Side-chain replacements in an antibody against a plasmid stabilization protein

The starting design is an antibody Fv that sits across the helices and an early strand of a plasmid stabilization system protein from Flavobacteriales. All structures here are modelled, and every effect on binding is a prediction, not a measurement.

Target: MIYNLIIRDKAVFEIEDAFEFYESKTKGLGSRFLKIVHLYLYKIRKNPGYFPLKKDKIREAYIRKFPFIILYEIFNNTIVVYAVFHTSRDPQKK

Starting design: VH: QITLKESGPTLVKPTQTLTLTCTFSGFSLSTSGLRVSWIRQPPGKALEWLASIFRSGSKIYNPSLKSRLTVTKDTSKNQVVLTMTNMDPVDTATYYCARSENFNLAYWGQGTLVTVSS VL: DIQMTQSPSSLSTSVGDRVTITCRASQDIYFILAWYQQKPGKAPKLLIYDATILQSGVASRFSGSGSGTDFTFTISSLQPEDVATYFCQQKFTYPLTFGQGTKLEIK

The predicted pose of the binder on its target:
């Protein structure tokens, strides 16, 4: 039932970069972003198959309230998060 | 193995500025995207997060202490530096640096006790 | 800020006993909670992350459970080397915050 969730370095950097960006714009906005990312990681960890397949075995979770996408894949009992990126950036290359 | 070591004065007087250095071995700050944090622990009390510095050099501070804290990074020396102004006896604590792995504080220095006393 | 409240503050029990420590967050942190062990004079050691996942190299007698606001840390059979203070920590949002600790002793 409980999956291991591993966030690749690229995705960690993308989350941190987005946090820094939002926090620089408004105090607390970075924290709001981070909370919603954690909500979606929680949803993914509880039900990894919930979000749709995009290409091959890669799944996309669109984050509400922030224009970001989480790309991930399921391997046995492990979820690997490849990327967390802004929807306006290079489409579908992840 | 990855190691972290805090260094700096162990005794400071009230109103003085504390400067602590965290030196890393076993990985490079220039090649790592991982967050480095400063945490303190007063004797017998809870851990308190002070600040973090990201790979980019951006910083975030505990808002209760923000006006007193500065964190900088020197990747050529593999070091992160904490500066805390206007020290007071209530700031007596063991000061740790720690490195994140996948958002977890997985690697800690041994800590250095800083006593603030007149 | 998210406050983390641990219970009990101290505990004295026997080798082989089951130990249970609880941690309550002041708001929903989903599963974004870690447990640390700290022996006297030493830095904290990460035992469990994401509420339930055992850190590599950590003994299997340690476990964690819970989500939301209520979390439990368990030692299935206490060993002499487990004498330490145990802390929970939320990494859900800044500022990062820790529980006040539970001091575990052997009778």
């Amino acid at each position: 039932m409980i999956y291991n969730l591993i966030i690749r370095d690229k995705a960690v950097f993308e989350i941190e970069d987005a946090f820094e960006f939002y926090e620089s714009k408004t105090k607390g906005l970075g924290s709001r972003f981070l909370k919603i990312v954690h909500l979606y990681l929680y949803k993914i960890r509880k039900n990894p198959g919930y979000f749709p397949l995009k290409k091959d075995k890669i799944r996309e979770a669109y984050i509400r309230k922030f224009p970001f996408i989480i790309l991930y894949e399921i391997f046995n009992n492990t979820i690997v998060v490849y990327a967390v990126f802004h929807t306006s950036r290079d489409p579908q290359k992840k | 193995q990855i190691t972290l070591k805090e260094s700096g004065p162990t005794l400071v007087k009230p109103t003085q500025t504390l400067t602590l250095t965290c030196t890393f071995s076993g990985f490079s700050l220039s090649t790592s995207g991982l967050r480095v944090s400063w945490i303190r622990q007063p004797p017998g009390k809870a851990l308190e997060w002070l600040a973090s510095i990201f790979r980019s050099g951006s910083k975030i501070y505990n808002p209760s202490l923000k006006s007193r804290l500065t964190v900088t990074k020197d990747t050529s020396k593999n070091q992160v530096v904490l500066t805390m102004t206007n020290m007071d006896p209530v700031d007596t604590a063991t000061y740790y640096c720690a490195r994140s792995e996948n958002f977890n504080l997985a690697y800690w220095g041994q800590g250095t006790l800083v006593t603030v006393s007149s | 800020d998210i406050q983390m409240t641990q219970s009990p503050s101290s505990l004295s029990t026997s080798v082989g006993d089951r130990v249970t420590i609880t941690c309550r967050a002041s708001q929903d942190i989903y599963f974004i909670l870690a447990w640390y062990q700290q022996k006297p004079g030493k830095a904290p050691k990460l035992l469990i992350y994401d509420a339930t996942i055992l850190q590599s190299g950590v003994a299997s007698r340690f476990s964690g459970s819970g989500s939301g606001t209520d979390f439990t840390f368990t030692i299935s059979s206490l060993q002499p080397e487990d004498v330490a203070t145990y802390f929970c920590q939320q990494k859900f949002t800044y500022p990062l915050t820790f529980g006040q600790g539970t001091k575990l002793e052997i009778k």

Numbering is sequential along each chain. Antibody residues are marked heavy or light, and unmarked residues are the target's. The heavy chain covers the helix from V12 to E20, where heavy R35 forms a salt bridge with E16. The light chain follows the helix from S31 to R45.

1. Light F31 rests against L41, Y42 and R45, so what does light F31→L do? Predicted affinity is higher, and this mutant becomes the reference. Leucine keeps Y42 and R45 and trades L41 for I2, while light I53 gains L5 and light F92 loses a backbone hydrogen bond to H38. The smaller side chain may let neighbouring loops settle differently.

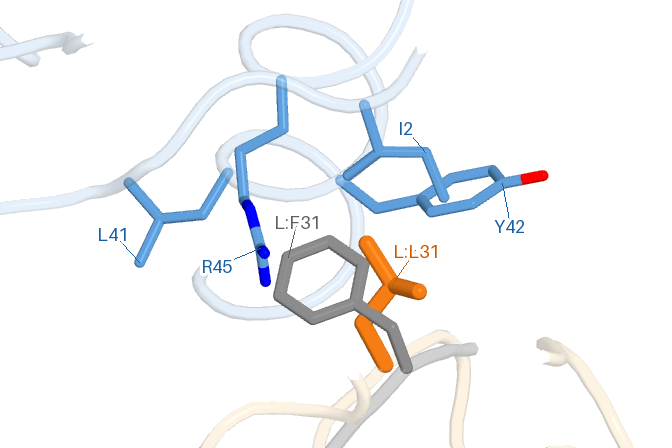
Light F31→L with I2, L41, Y42 and R45, showing the old side chain in gray, the new in orange and target residues in blue. These views use one predicted model apiece and draw its polar contacts as dashes; a bond that most other predictions lack is treated as absent in the text.

2. Heavy G33 only grazes F13 and E16; what comes of heavy G33→M? Predicted binding is about the same, and the reference stays. Methionine merely brushes F13, apparently finding little surface to bury.

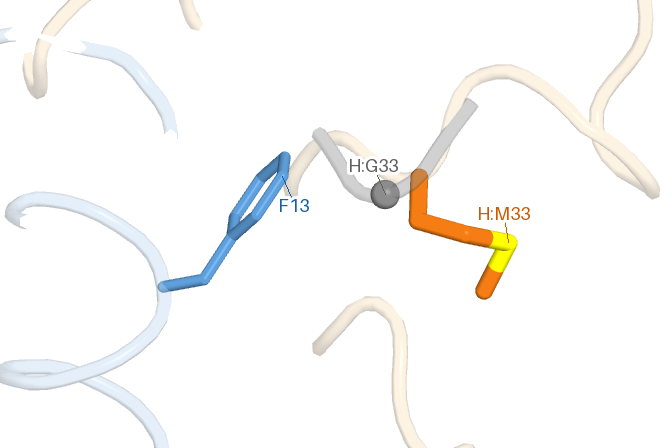
Heavy G33→M with target F13.

3. How do heavy I60→L, light L31→R and light I53→T fare together? Heavy I60 touches F19, while the light pair covers I2, N4, L5, Y42 and R45. The predicted effect is strongly negative. No reliable pose emerges, so repulsion between the new arginine and R45 is only a guess.

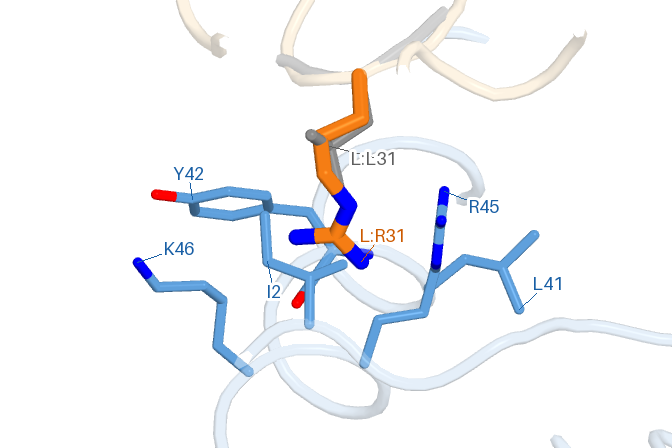
Light L31→R, laid onto the earlier pose, with I2, L41, Y42, R45 and K46.

4. What about heavy F54→W, heavy R55→L and light L31→W? Heavy F54 lies against E16, F19 and E20, heavy R55 touches F13 and pairs with D17, and light L31 meets I2, Y42 and R45. The modelled interface deteriorates sharply. Both tryptophans find contacts, but heavy L55 makes none that last, and hydrogen bonds to E20 and R45 disappear. These losses probably outweigh new bonds to E16, S31 and H38.

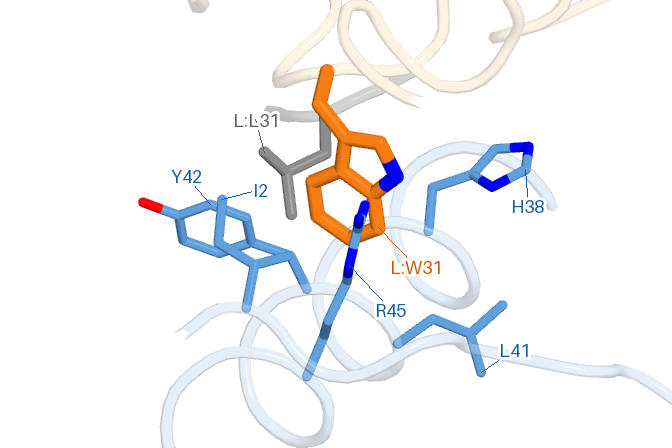
Light L31→W with I2, H38, L41, Y42 and R45.

5. What does light L31→Y do alone, where leucine contacts I2, Y42 and R45? Predicted binding is weaker. Tyrosine reaches K46 but gives up I2, and light I53 loses L5, suggesting a looser hold on the target's first residues.

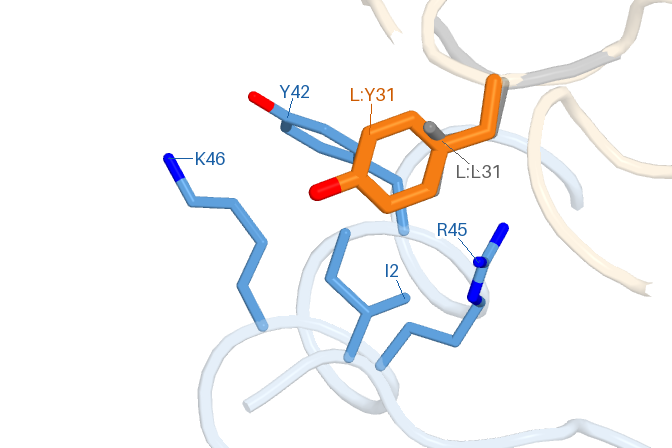
Light L31→Y with I2, Y42, R45 and K46.

6. What follows from heavy F54→Y, heavy R55→T and light F92→Y? The heavy pair covers F13, E16, D17, F19 and E20, and light F92 leans on K35 and H38. Predicted affinity is much lower. Light Y92 keeps those neighbours, but heavy Y54 retains only E16, heavy T55 disengages, and heavy S56 loses its bond to E20. The heavy replacements look responsible, though neither is isolated.

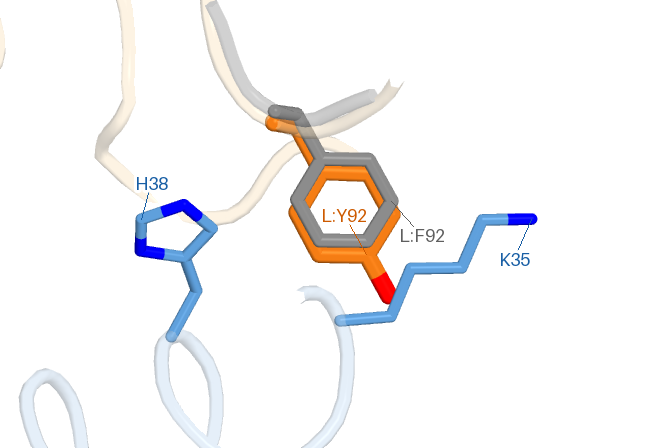
Light F92→Y with K35 and H38.

7. Heavy S56 hydrogen-bonds to E20; how does heavy S56→N compare? It is predicted to destabilize the complex greatly. Asparagine touches E20 without bonding to it, which suggests that serine's short hydroxyl has the geometry this carboxylate needs.

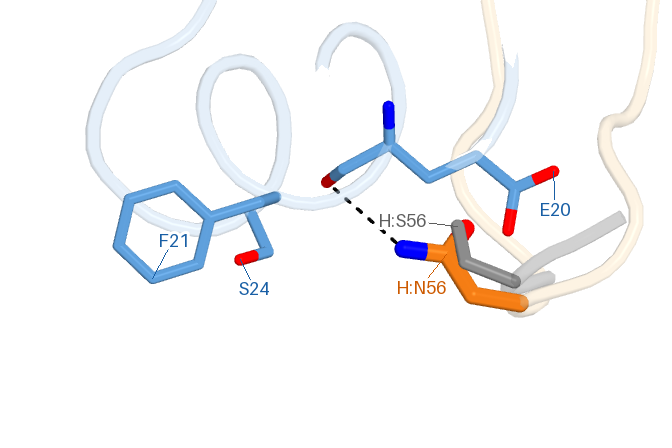
Heavy S56→N, with the old binder laid onto the new pose, beside E20, F21 and S24.

8. What happens with heavy F54→D, heavy F103→W and light F92→Y? Heavy F103 nestles among I7, V12 and I15, heavy F54 meets E16, F19 and E20, and light F92 meets K35 and H38. Predicted binding is far weaker. The pose is uncertain, but aspartate may repel the glutamates, and tryptophan may crowd the hydrophobic patch.

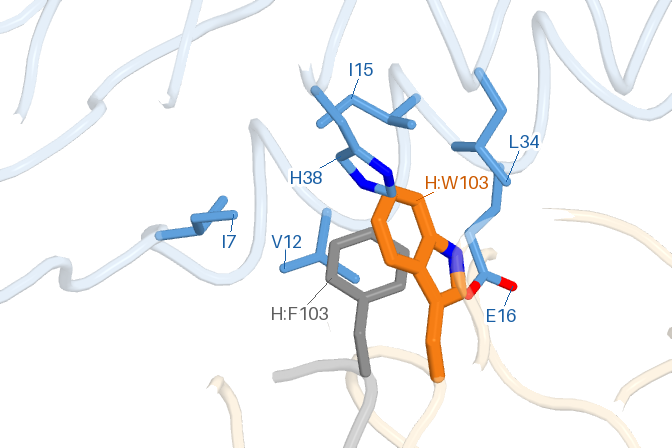
Heavy F103→W with I7, V12, I15, E16, L34 and H38.

9. Heavy I60 sits against F19, so what is the effect of heavy I60→S? The predicted effect is negative. Serine makes no lasting contact, probably being too short and polar to cover the ring.

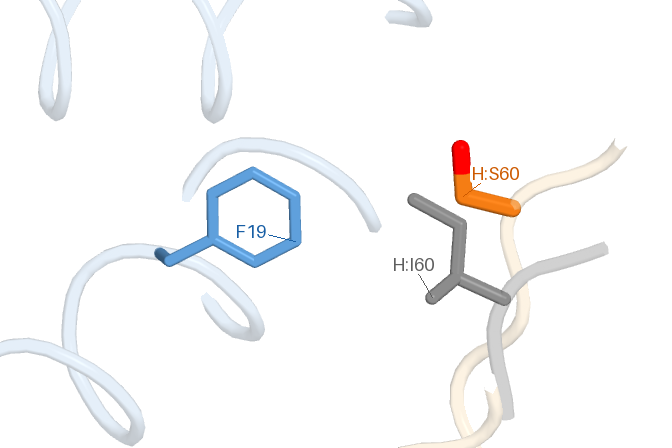
Heavy I60→S with target F19.

10. Light T52 hydrogen-bonds to R45; what does light T52→R bring? The modelled interface deteriorates. Arginine only skims I2, light L31 loses R45, and light I53 loses L5. Light D50 exchanges its backbone bond to R45 for a salt bridge, which apparently does not compensate.

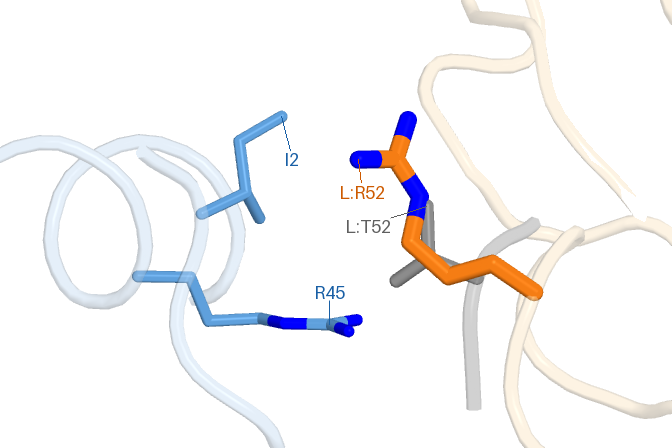
Light T52→R with I2 and R45.

11. Heavy N102 scarcely reaches I7 and V12, so what about heavy N102→E? Predicted affinity is lower. Glutamate lies against I7 and hydrogen-bonds to its backbone, so the contacts do not explain the result. Partly burying a charge may cost more than the bond returns.

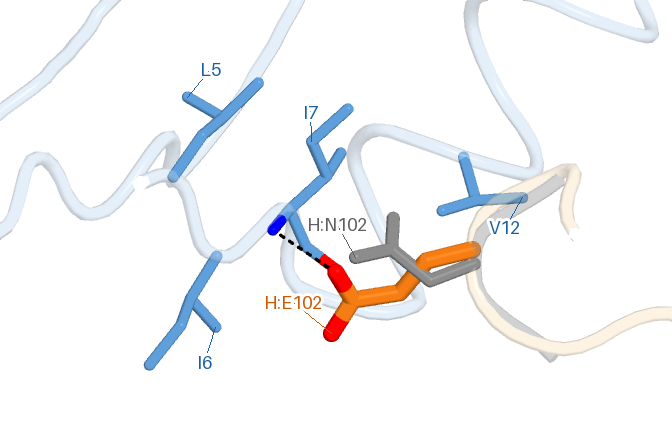
Heavy N102→E with L5, I6, I7 and V12.

12. How do heavy F54→Q, light L31→A and light I53→M combine? Heavy F54 contacts E16, F19 and E20, and the light pair spans I2, N4, L5, Y42 and R45. The combination is predicted to destabilize the complex severely. The new residues keep only E20, Y42 and N4 respectively, so thinner packing by both chains is the likely cause.

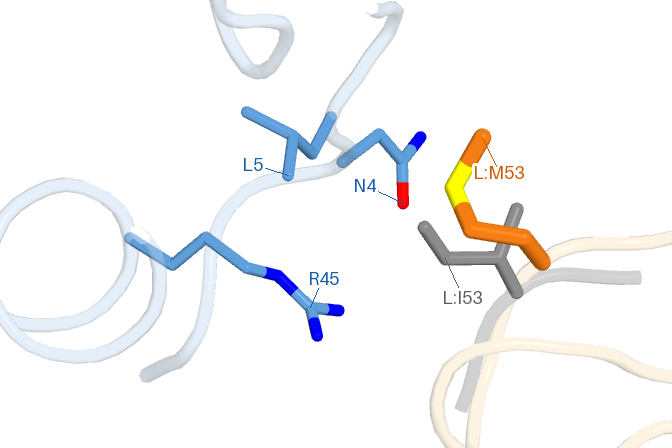
Light I53→M with N4, L5 and R45.

13. And heavy F54→N with light Y30→R and light D50→L? Heavy F54 covers E16, F19 and E20, light Y30 touches L39 and Y42, and light D50 has a backbone hydrogen bond with R45. Predicted affinity is far lower. The mutant cannot be placed dependably, though removing aromatic cover from both helices could contribute.

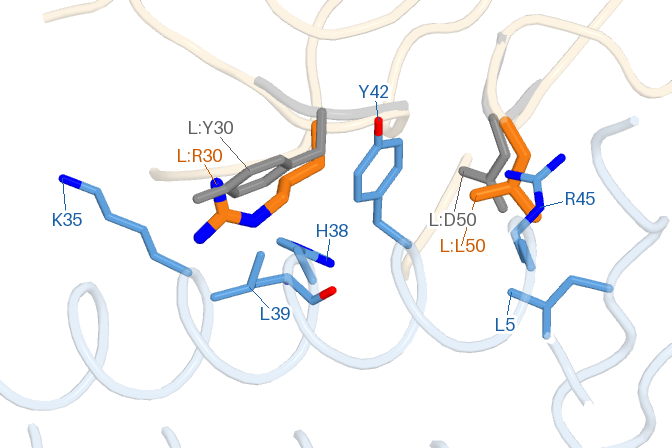
Light Y30→R and light D50→L, laid onto the earlier pose, with L5, K35, H38, L39, Y42 and R45.

14. What do heavy R55→Q and light I32→W do? The arginine touches F13 and forms a salt bridge with D17, while the isoleucine meets H38. The modelled interface improves, making this the reference. Light W32 spreads over L5, H38, L41 and Y42 and hydrogen-bonds to the H38 backbone. Heavy Q55 keeps F13, heavy S56 switches from E20 to D17, and heavy F54 loses F19 and E20. The broad indole plausibly drives the gain, but neither replacement is tested alone.

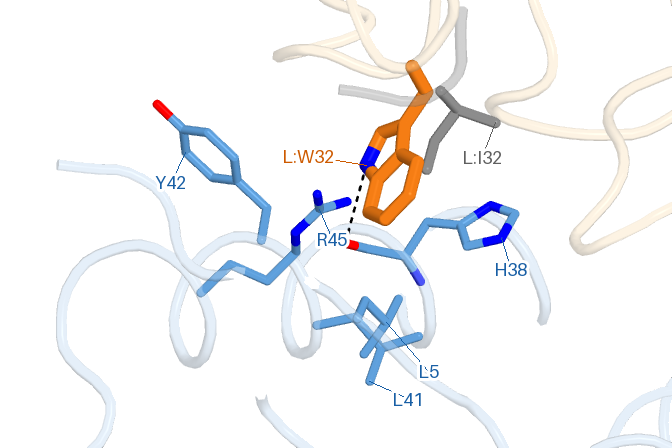
Light I32→W with L5, H38, L41, Y42 and R45.

15. What comes of heavy S58→W, heavy N102→Q and light L31→F? Heavy S58 hydrogen-bonds to D17 and E20, heavy N102 grazes L5 and I7, and light L31 touches I2, Y42 and R45. Predicted binding is stronger, and all three enter the reference. Heavy W58 lies along E20, E23 and S24, heavy Q102 meets I6 and bonds to the I7 backbone, and light F31 trades I2 for L41. Heavy F54 regains F19, and heavy S56 regains E20. Wider helix coverage and an uncharged backbone partner may both help, though the credit cannot be divided.

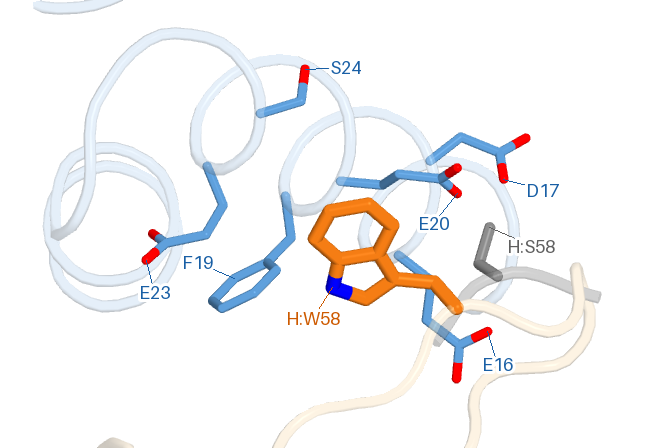
Heavy S58→W with E16, D17, F19, E20, E23 and S24.

16. Light T93 rests on K35; what does light T93→V change? The predicted effect is roughly neutral, so threonine stays. The similarly shaped valine keeps K35, suggesting that the hydroxyl adds little here.

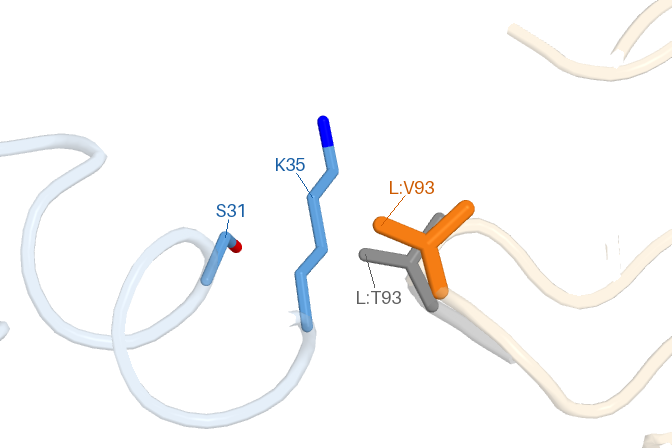
Light T93→V with S31 and K35.

17. How do heavy F54→H and light F31→V fare? The heavy ring contacts E16 and F19, and the light ring L41, Y42 and R45. The modelled interface deteriorates greatly. The pose shifts, leaving histidine on F13 and valine on Y42 alone, while heavy Q55 loses F13 and E16. The two phenylalanines may together brace the antibody's orientation.

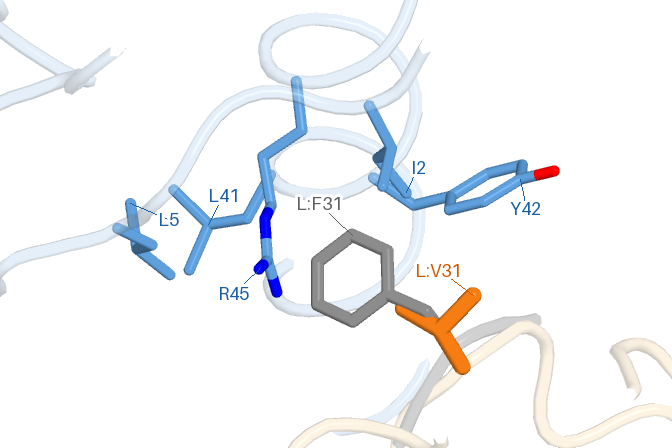
Light F31→V with I2, L5, L41, Y42 and R45.

18. What about heavy Q55→V, light Y30→D and light Y94→V? Heavy Q55 touches F13 and has a backbone bond with E16, light Y30 meets L39 and Y42, and light Y94 spans F19 and L34. Predicted binding is much weaker. With no trustworthy pose, lost tyrosine packing remains only a possible explanation.

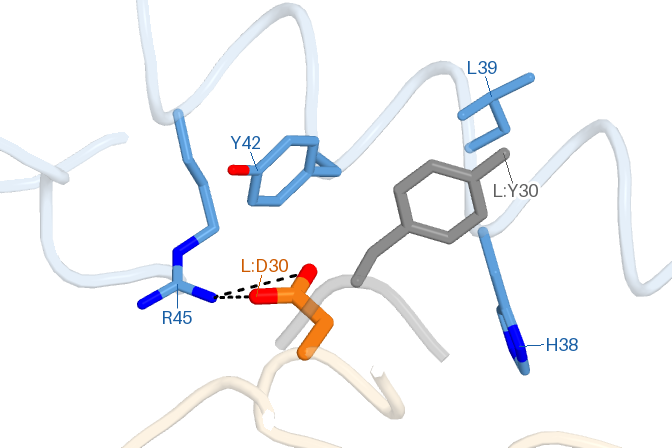
Light Y30→D with H38, L39, Y42 and R45.

The best design is mutant 15, whose modelled interface is confident and whose predicted affinity is far higher than at the start. It carries heavy R55→Q, heavy S58→W, heavy N102→Q and light I32→W, with light F31 restored.

Final design: VH: QITLKESGPTLVKPTQTLTLTCTFSGFSLSTSGLRVSWIRQPPGKALEWLASIFQSGWKIYNPSLKSRLTVTKDTSKNQVVLTMTNMDPVDTATYYCARSEQFNLAYWGQGTLVTVSS VL: DIQMTQSPSSLSTSVGDRVTITCRASQDIYFWLAWYQQKPGKAPKLLIYDATILQSGVASRFSGSGSGTDFTFTISSLQPEDVATYFCQQKFTYPLTFGQGTKLEIK

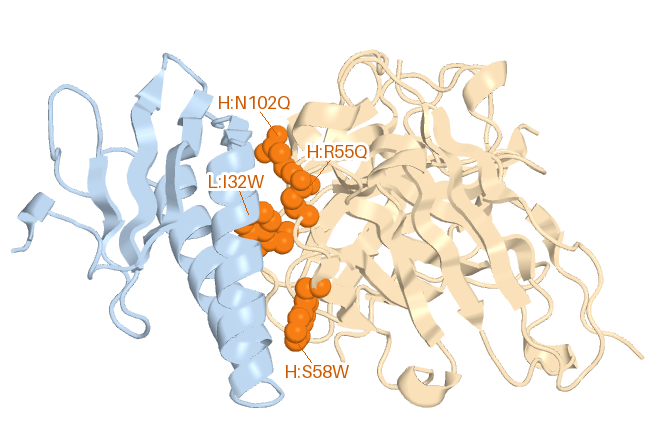
The final complex, with the target pale blue, the antibody pale orange and side chains that differ from the start as orange spheres.

What, then, does this target want? Along its acidic helix, the predictions favor hydrophobic cover from heavy F54, heavy W58 and heavy I60, with heavy R35 pairing with E16 and the small hydroxyl of heavy S56 bonding to E20. Around I7, they favor aromatic heavy F103 beside the neutral amide of heavy Q102. Along the other helix, they favor the rings of light Y30, light W32, light F92 and light Y94, with leucine or phenylalanine at light 31. Many of these preferences rest on combined replacements, including every change to heavy F54, each of which accompanies a large predicted loss. The single replacements argue most directly against asparagine at heavy 56, serine at heavy 60, glutamate at heavy 102, tyrosine at light 31 and arginine at light 52.